Minibinder design against an Actinomycetes 5-formyltetrahydrofolate cyclo-ligase

The surface covered by the starting minibinder ran from an arginine-rich helix near the target's N-terminus across several neighbouring loops, one of which presented a tryptophan. The target was 5-formyltetrahydrofolate cyclo-ligase from Actinomycetes. All structures and effects on binding described here were computed rather than measured.

Target sequence: MATATKSAWRRRISTARRLVTDEQHRAEARMLRSHLEAVVTPGSTVCAYVPVGSEPCTVDMLNELLQFADRVLLPVARITHDEEPLPLLWGRYCAGELITGLWGLKEPPEPWLPESALAEAELVLLPALAVDRRGTRLGRGSGFYDRSLGFRDPQSRLVAIVRDSELVDELPSEPHDVPMTHALTPGRGLVTLPTRE

Starting binder, 80 residues: HESEKQKQLKEIKKEALRIVRIGSENFEKFIQKAKRKHKDGEMQEALEELREAFNLAIFYLLEDLFIFFEEKNEKFARMQ

Folding the sequences together gives this model.
Amino acid sequence: MATATKSAWRRRISTARRLVTDEQHRAEARMLRSHLEAVVTPGSTVCAYVPVGSEPCTVDMLNELLQFADRVLLPVARITHDEEPLPLLWGRYCAGELITGLWGLKEPPEPWLPESALAEAELVLLPALAVDRRGTRLGRGSGFYDRSLGFRDPQSRLVAIVRDSELVDELPSEPHDVPMTHALTPGRGLVTLPTRE
Amino acid sequence: HESEKQKQLKEIKKEALRIVRIGSENFEKFIQKAKRKHKDGEMQEALEELREAFNLAIFYLLEDLFIFFEEKNEKFARMQ
């Protein structure tokens, strides 16, 4: 019944992720990459992201996506003068073409597409610290995806990429949260959400 | 005559500064890892590895600060 707060979950997952060895990270990345062919509709547009640090994937995911998709779009993060997140812009990924953007994050070079480019993607791959059985996504708390997902095609697949232990029973949620349609994990591959009880 | 809210903010500031200090100490660890990879290397490759180490250290520092301030927001939202 009682669930931990979002910040308690974030601290738990972030702490656990920092203990993942390089060997484990590489093995998980290979497994996740092996699932992508079944996930991507050939010739489609995919919105993805650039994995950072101990996140359960590597940049190789992006190069693998290019094998199947017509376009891979990556997020460009911006903040206001008051340090509030703006909805994400999008840029096309070409192999090896990333620049340093906000907070040292890797981003696609210009030209950038508007926020509404998200609507062009049949598949949206999202970073997440955790996702629950009903599709509740726990992000890092910066708010970029929360402000962006309203631009999506409502029929698109929203896929949170997490470790097997990060697909959890229940996370705290808000009434206006956009649920994930799937999780992608190293061991289970693509998992439709909500799962069976 | 410090108010109770002023005392709480003072302690929160101290906690945040500790997080910043720990994050900067982790930067040294990332720098040393980059140096070992490039003992035989060319200067341009070494500089790029150092830049990547710095960006990763910034990423983890920001993650810790976001979590910290979210915890405080949750605490104070429950109080009122």
């Amino acid at each position: 019944m009682a669930t931990a707060t979002k910040s308690a979950w974030r601290r738990r997952i972030s702490t656990a992720r920092r203990l993942v060895t390089d060997e484990q990270h590489r093995a998980e990345a290979r497994m996740l990459r092996s699932h992508l062919e079944a996930v991507v509709t050939p010739g489609s547009t995919v919105c993805a992201y650039v994995p950072v640090g101990s996140e359960p994937c590597t940049v190789d995911m992006l190069n693998e996506l290019l094998q199947f998709a017509d376009r891979v779009l990556l997020p460009v993060a911006r903040i206001t003068h008051d340090e509030e997140p703006l909805p994400l812009l999008w840029g096309r990924y070409c192999a090896g073409e990333l620049i340093t953007g906000l907070w040292g994050l890797k981003e696609p070079p210009e030209p950038w597409l508007p926020e509404s480019a998200l609507a062009e993607a049949e598949l949206v791959l999202l970073p997440a610290l955790a996702v629950d059985r009903r599709g509740t996504r726990l992000g890092r708390g910066s708010g970029f995806y929360d402000r962006s997902l309203g631009f999506r095609d409502p029929q698109s697949r929203l896929v949170a990429i997490v470790r097997d232990s990060e697909l959890v029973d229940e996370l705290p949620s808000e009434p206006h949260d956009v649920p994930m349609t799937h999780a992608l994990t190293p061991g289970r591959g693509l998992v439709t959400l909500p799962t069976r009880e | 005559h410090e108010s109770e809210k002023q005392k709480q903010l003072k302690e929160i500031k101290k906690e945040a500064l500790r997080i910043v200090r720990i994050g900067s100490e982790n930067f040294e660890k990332f720098i040393q890892k980059a140096k070992r990879k490039h003992k035989d290397g060319e200067m341009q490759e070494a500089l790029e590895e150092l830049r990547e180490a710095f960006n990763l250290a910034i990423f983890y520092l920001l993650e810790d600060l976001f979590i910290f301030f979210e915890e405080k927001n949750e605490k104070f939202a429950r109080m009122q």

The binder's second helix made nearly all the initial contacts. Its Phe59, Leu62 and Phe66 rested against the target's loops, while its Glu63, Asp64 and Glu71 paired with target arginines.

The first design, p.Arg78His, was predicted to bind on par with the starting sequence, which remained the baseline. Near the end of the second helix, Arg78 had only grazed target Thr5, and histidine made no lasting contact, so there was probably little to lose.

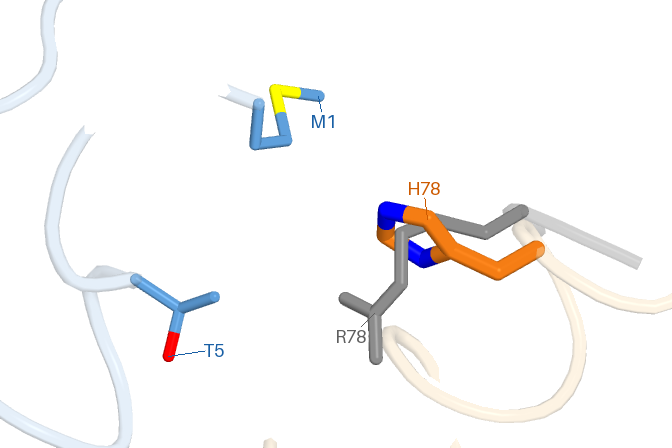
The p.Arg78His edit, with the old side chain in gray, the new one in orange, and target Met1 and Thr5 in blue. Here and below, any dashes link polar atoms that lie close in one sampled model; the text follows the consensus of the predictions, so the two can differ.

Given p.Ile67Arg and p.Arg78Asp, the next design was expected to fall short of the baseline. Ile67, on the second helix, had lain against target Arg10 and Arg11, where another arginine might be repelled. The variant could not be placed reliably, however, and neither edit could be blamed alone. Both were dropped.

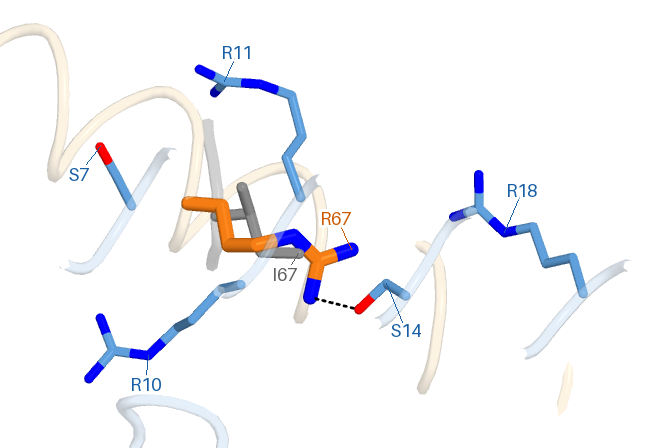
The p.Ile67Arg edit with target Ser7, Arg10, Arg11, Ser14 and Arg18.

The prediction for p.Ile19Pro was improved binding, and this design became the baseline. Neither residue at this first-helix position held a target contact. Elsewhere, binder Glu25 gained contacts with target Thr21 and Asp22, and binder Lys29 formed a salt bridge with that aspartate, while binder Tyr60 lost its hydrogen bond to the backbone of target Ser54. Proline disrupts helices and may have shifted how this one lay.

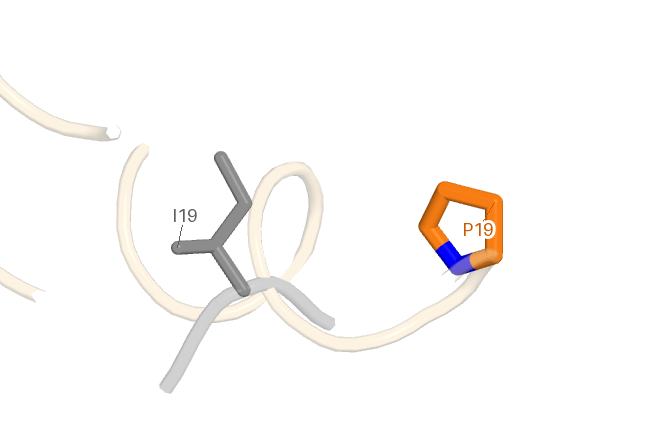
The p.Ile19Pro edit, with the old binder laid onto the new pose.

Relative to the baseline, p.Asn73Asp did not appreciably alter the modelled association and was set aside. This second-helix position stayed off the target. Binder Tyr60 regained its lost hydrogen bond, perhaps offset by binder Glu25 approaching the like charge of target Asp22.

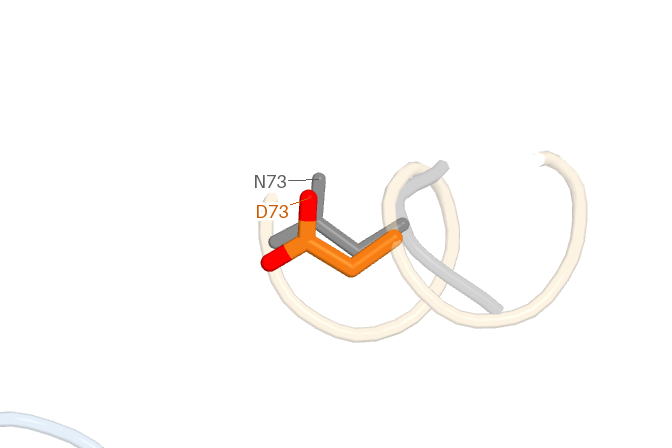
The p.Asn73Asp edit on the binder.

The design combining p.Lys14Arg and p.Ala57Val was predicted to bind far more weakly and was discarded. Neither Lys14 in the first helix nor Ala57 in the second had steadily touched the target, and the variant had no dependable pose, so contacts did not explain the drop.

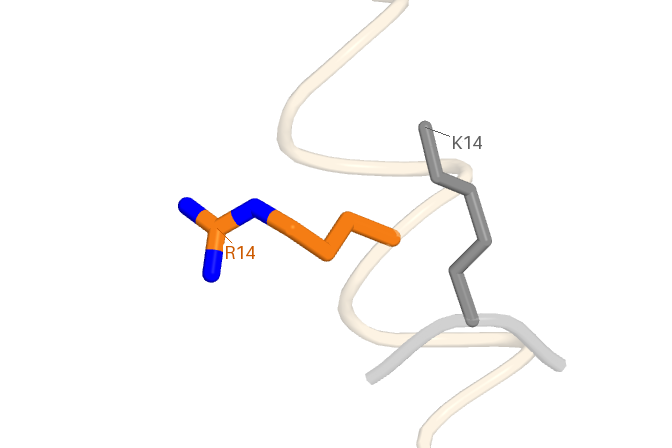
The p.Lys14Arg edit, with the variant laid onto the earlier design's pose.

With p.Glu71Asp, the binder was expected to roughly equal the baseline, which was retained. The shorter acid on the second helix gave up a salt bridge with target Arg11 and merely brushed target Ser7, suggesting that the bridge contributed little.

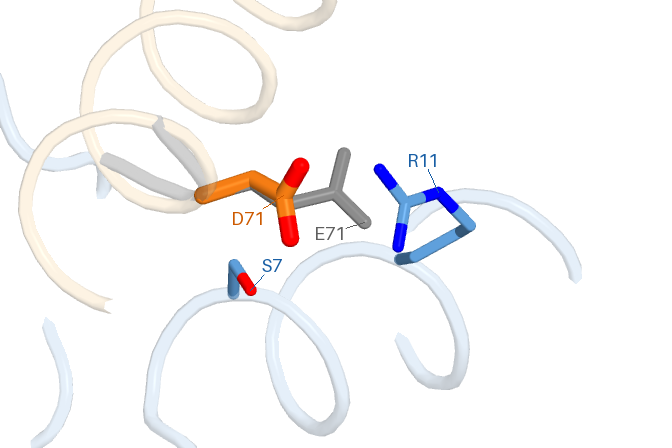
The p.Glu71Asp edit with target Ser7 and Arg11.

For p.Lys14Arg together with p.Ala34Gln, the computed result was greatly improved binding, and both first-helix edits entered the baseline. Previously out of contact, position 14 now met target Asp82, while position 34 remained off the interface. Binder Arg18 gained a salt bridge with target Glu83, binder Arg21 settled against target Ile79, and binder Glu25 and Lys29 left the target's Thr21 and Asp22 patch. The helix's arginines appeared to complement an acidic loop, although this design alone could not assign credit to either edit.

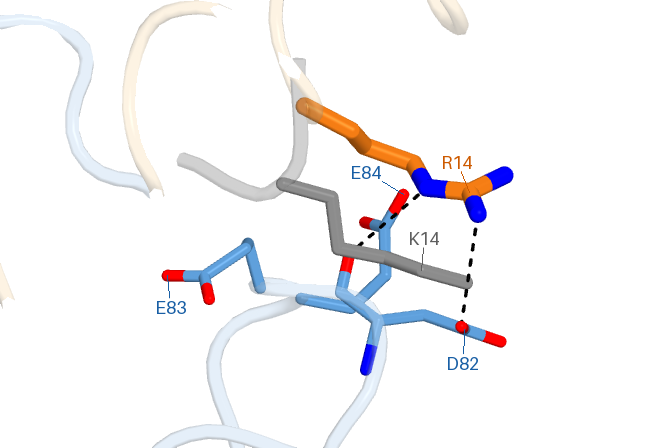
The p.Lys14Arg edit with target Asp82, Glu83 and Glu84, the old binder laid onto the new pose.

The p.Lys37Glu edit left the predicted association essentially unchanged and was not kept. Neither side chain engaged the target from this first-helix site, which probably explained the tolerance for a reversed charge.

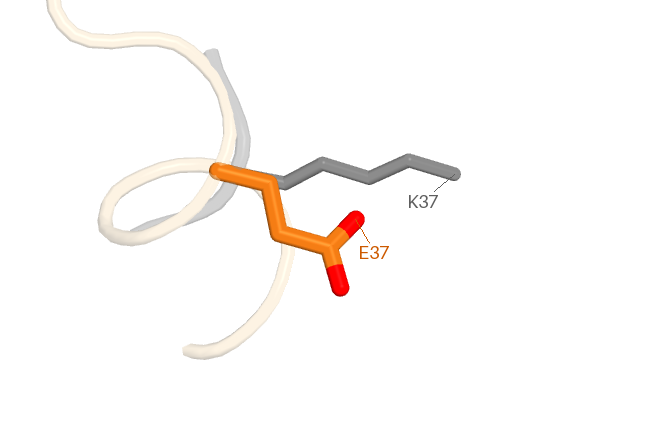
The p.Lys37Glu edit on the binder.

A design carrying p.Glu63Trp and p.Glu71Trp showed far weaker computed binding and was dropped. On the second helix, Glu63 had hydrogen-bonded to target Ser14 and bridged target Arg18 and Arg140, while Glu71 had paired with target Arg11. No trustworthy pose emerged, but two bulky, neutral rings plausibly removed charge pairing and crowded this basic surface.

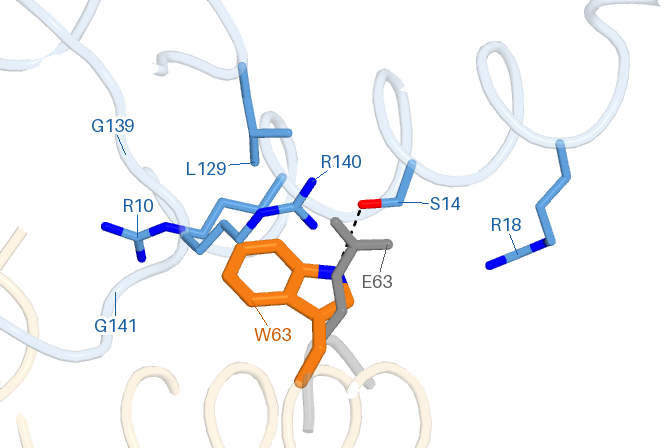
The p.Glu63Trp edit with target residues including Ser14, Arg18 and Arg140.

Given p.Ala57Val alone, the design was expected to match the baseline, which stood. Neither residue made a steady target contact. Valine was thus tolerated alongside Arg14 once Gln34 was present, so the earlier loss apparently depended on the surrounding sequence.

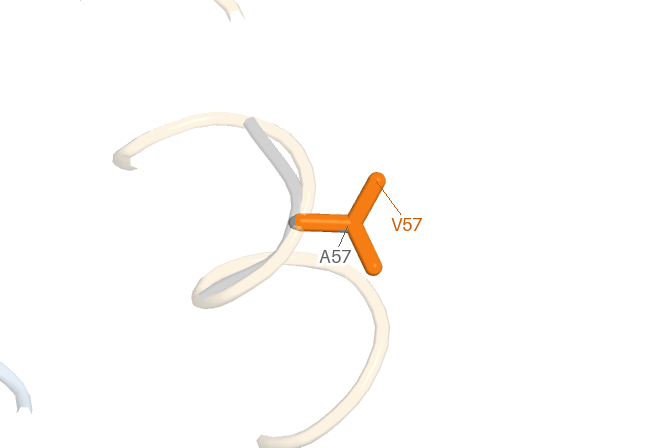
The p.Ala57Val edit on the binder.

The forecast for p.Arg14Lys with p.Met79Glu was largely unaffected binding, and neither was adopted. Lysine preserved the contact with target Asp82 and added a salt bridge to target Glu84, suggesting that either positive side chain suited the loop. Binder position 79, at the end of the second helix, stayed clear of the target.

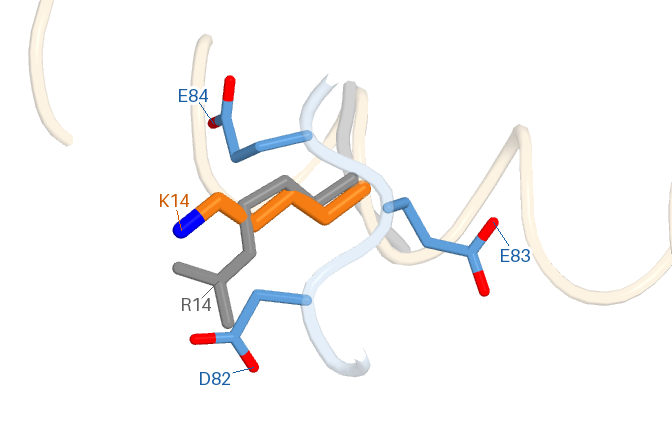
The p.Arg14Lys edit with target Asp82, Glu83 and Glu84.

On its own, p.Met79Glu did not noticeably change the modelled association and was left out. It again made no stable contact, so it was unlikely to have masked an effect of lysine in the preceding design.

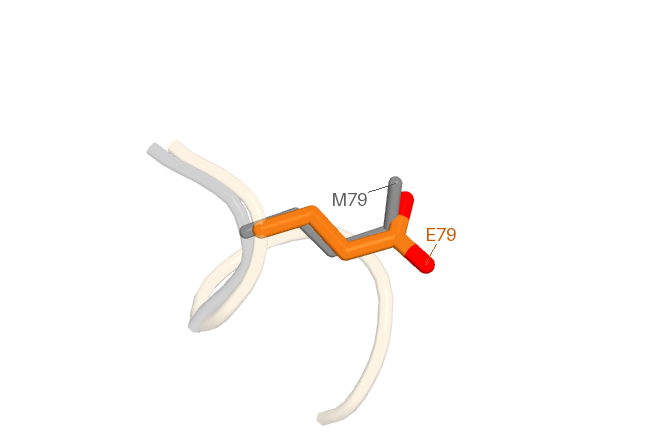
The p.Met79Glu edit on the binder.

The p.Gln8Lys and p.Arg14Lys design was predicted to bind about as well as the baseline and did not replace it. First-helix position 8 stayed out of contact, while Lys14 traded target Asp82 for a salt bridge with target Glu84. Binder Glu52 lost its bridge to target Lys106, and binder Phe59 its backbone hydrogen bond to target Arg140, without evident net cost. The repeated tolerance of lysine hinted that Gln34 had mattered in the earlier gain, though no direct contact explained how.

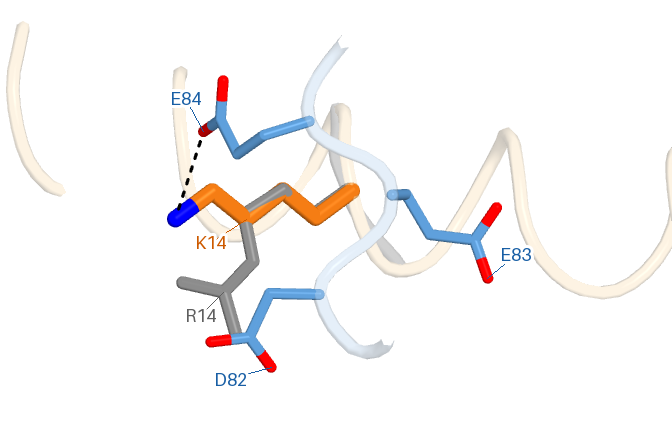
The p.Arg14Lys edit beside target Asp82, Glu83 and Glu84.

With p.Glu63Trp and p.Glu74Asn, the design was expected to bind less well than the baseline and was rejected. Trp63 lay against target Ser14, Arg17, Leu129 and Arg140 but lacked glutamate's salt bridges. Farther along the second helix, Glu74 had hydrogen-bonded to target Thr5 and Ser7 and to the backbone of target Lys6 and Ser7, whereas the shorter, neutral Asn74 bonded only to Ser7. Binder Phe59 and Phe66 also lost contacts with target Arg140 and Gly141, respectively. Either edit could have contributed.

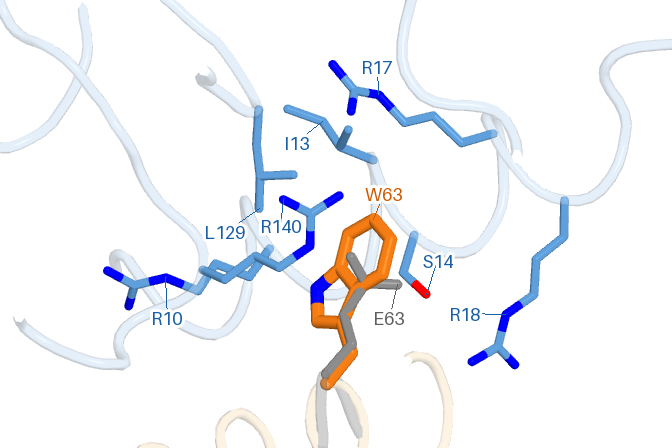
The p.Glu63Trp edit with target residues including Ser14, Arg17, Leu129 and Arg140.

The prediction for p.Leu62Lys was poorer binding, so leucine stayed. Both side chains touched target Trp103 from the second helix, but with lysine, binder Phe66 lost that ring while binder Leu17, Val20 and Arg21 gained it. Hydrogen bonds from binder Phe59 to target Arg140 and binder Glu74 to target Lys6 also disappeared. Packing around the tryptophan may have rearranged unfavorably.

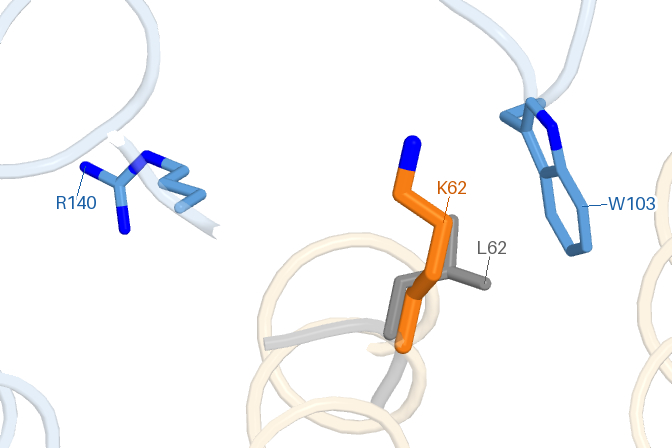
The p.Leu62Lys edit with target Trp103 and Arg140.

Compared with the baseline, p.Arg18Lys in the binder's first helix made little difference to the computed association and was not carried forward. Lysine still touched target Glu83 but formed no salt bridge, and binder Glu52 lost its bridge to target Lys106. Neither pairing seemed essential.

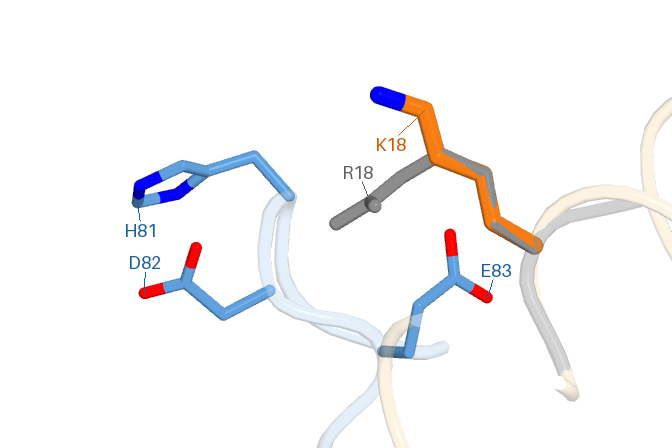
The p.Arg18Lys edit with target His81, Asp82 and Glu83.

The p.Arg51Gln design was predicted to bind on par with the baseline, which again stood. Arginine had reached from the second helix to hydrogen-bond with target Thr100. Glutamine held no contact, suggesting that this bond was dispensable.

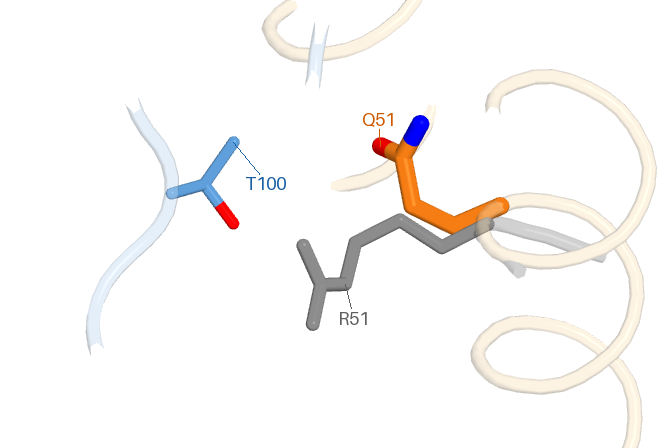
The p.Arg51Gln edit with target Thr100.

Given p.Leu62Arg, the design was expected to roughly equal the baseline and was not adopted. Arginine still lay against target Trp103, although binder Ser24 lost its contacts with target Trp103 and Gly104, and binder Phe59 its hydrogen bond to target Arg140. Positive charge alone therefore could not explain the lysine result. Arginine's flat guanidinium group may have suited the ring better, and binder Phe66 kept its contact there.

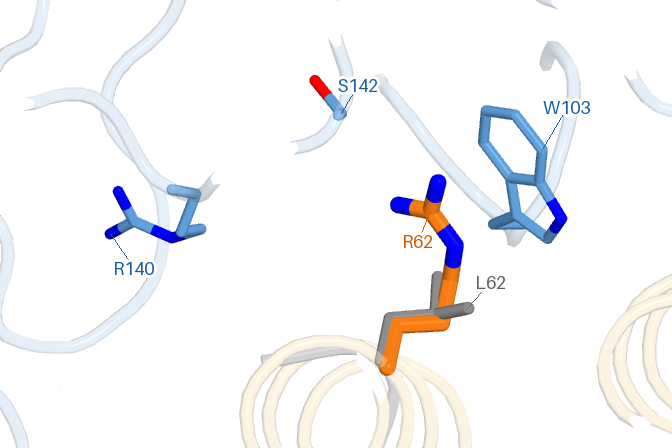
The p.Leu62Arg edit with target Trp103, Arg140 and Ser142.

The best design overall carried p.Lys14Arg, p.Ile19Pro and p.Ala34Gln. Its interface was confidently modelled, and its predicted binding was far better than that of the start.

Final binder: HESEKQKQLKEIKREALRPVRIGSENFEKFIQKQKRKHKDGEMQEALEELREAFNLAIFYLLEDLFIFFEEKNEKFARMQ

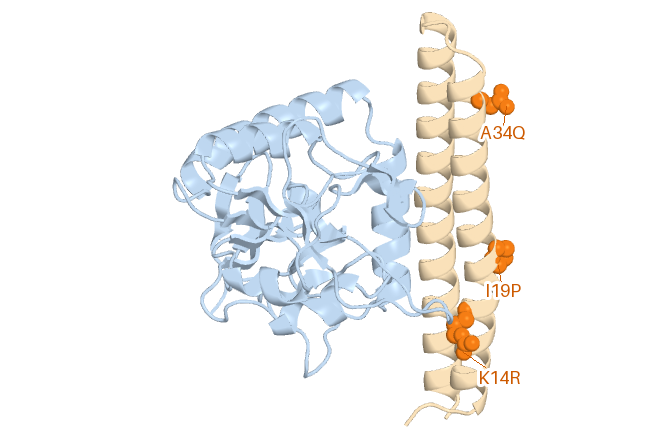
The whole final complex, with the target pale blue, the binder pale orange and side chains that differ from the start as orange spheres.

The predictions favored a second helix that met the target's basic surface with acids and its loops with hydrophobic side chains. Binder Glu63 and Asp64 paired with target arginines, Glu74 hydrogen-bonded near the target's N-terminus, and Ile67 lay against target Arg10 and Arg11. Binder Ile58, Leu62 and Phe66 gathered around target Trp103, while binder Phe59 and Tyr60, never varied, engaged the loop holding target Val52 and Ser54. On the first helix, arginine or lysine at positions 14 and 18 suited the target's acidic loop, and Pro19 and Gln34 appeared worth keeping despite making no steady contact. The predictions argued against lysine at binder position 62 and, less certainly because the edits came in pairs, against tryptophan at 63 or 71, arginine at 67 and asparagine at 74.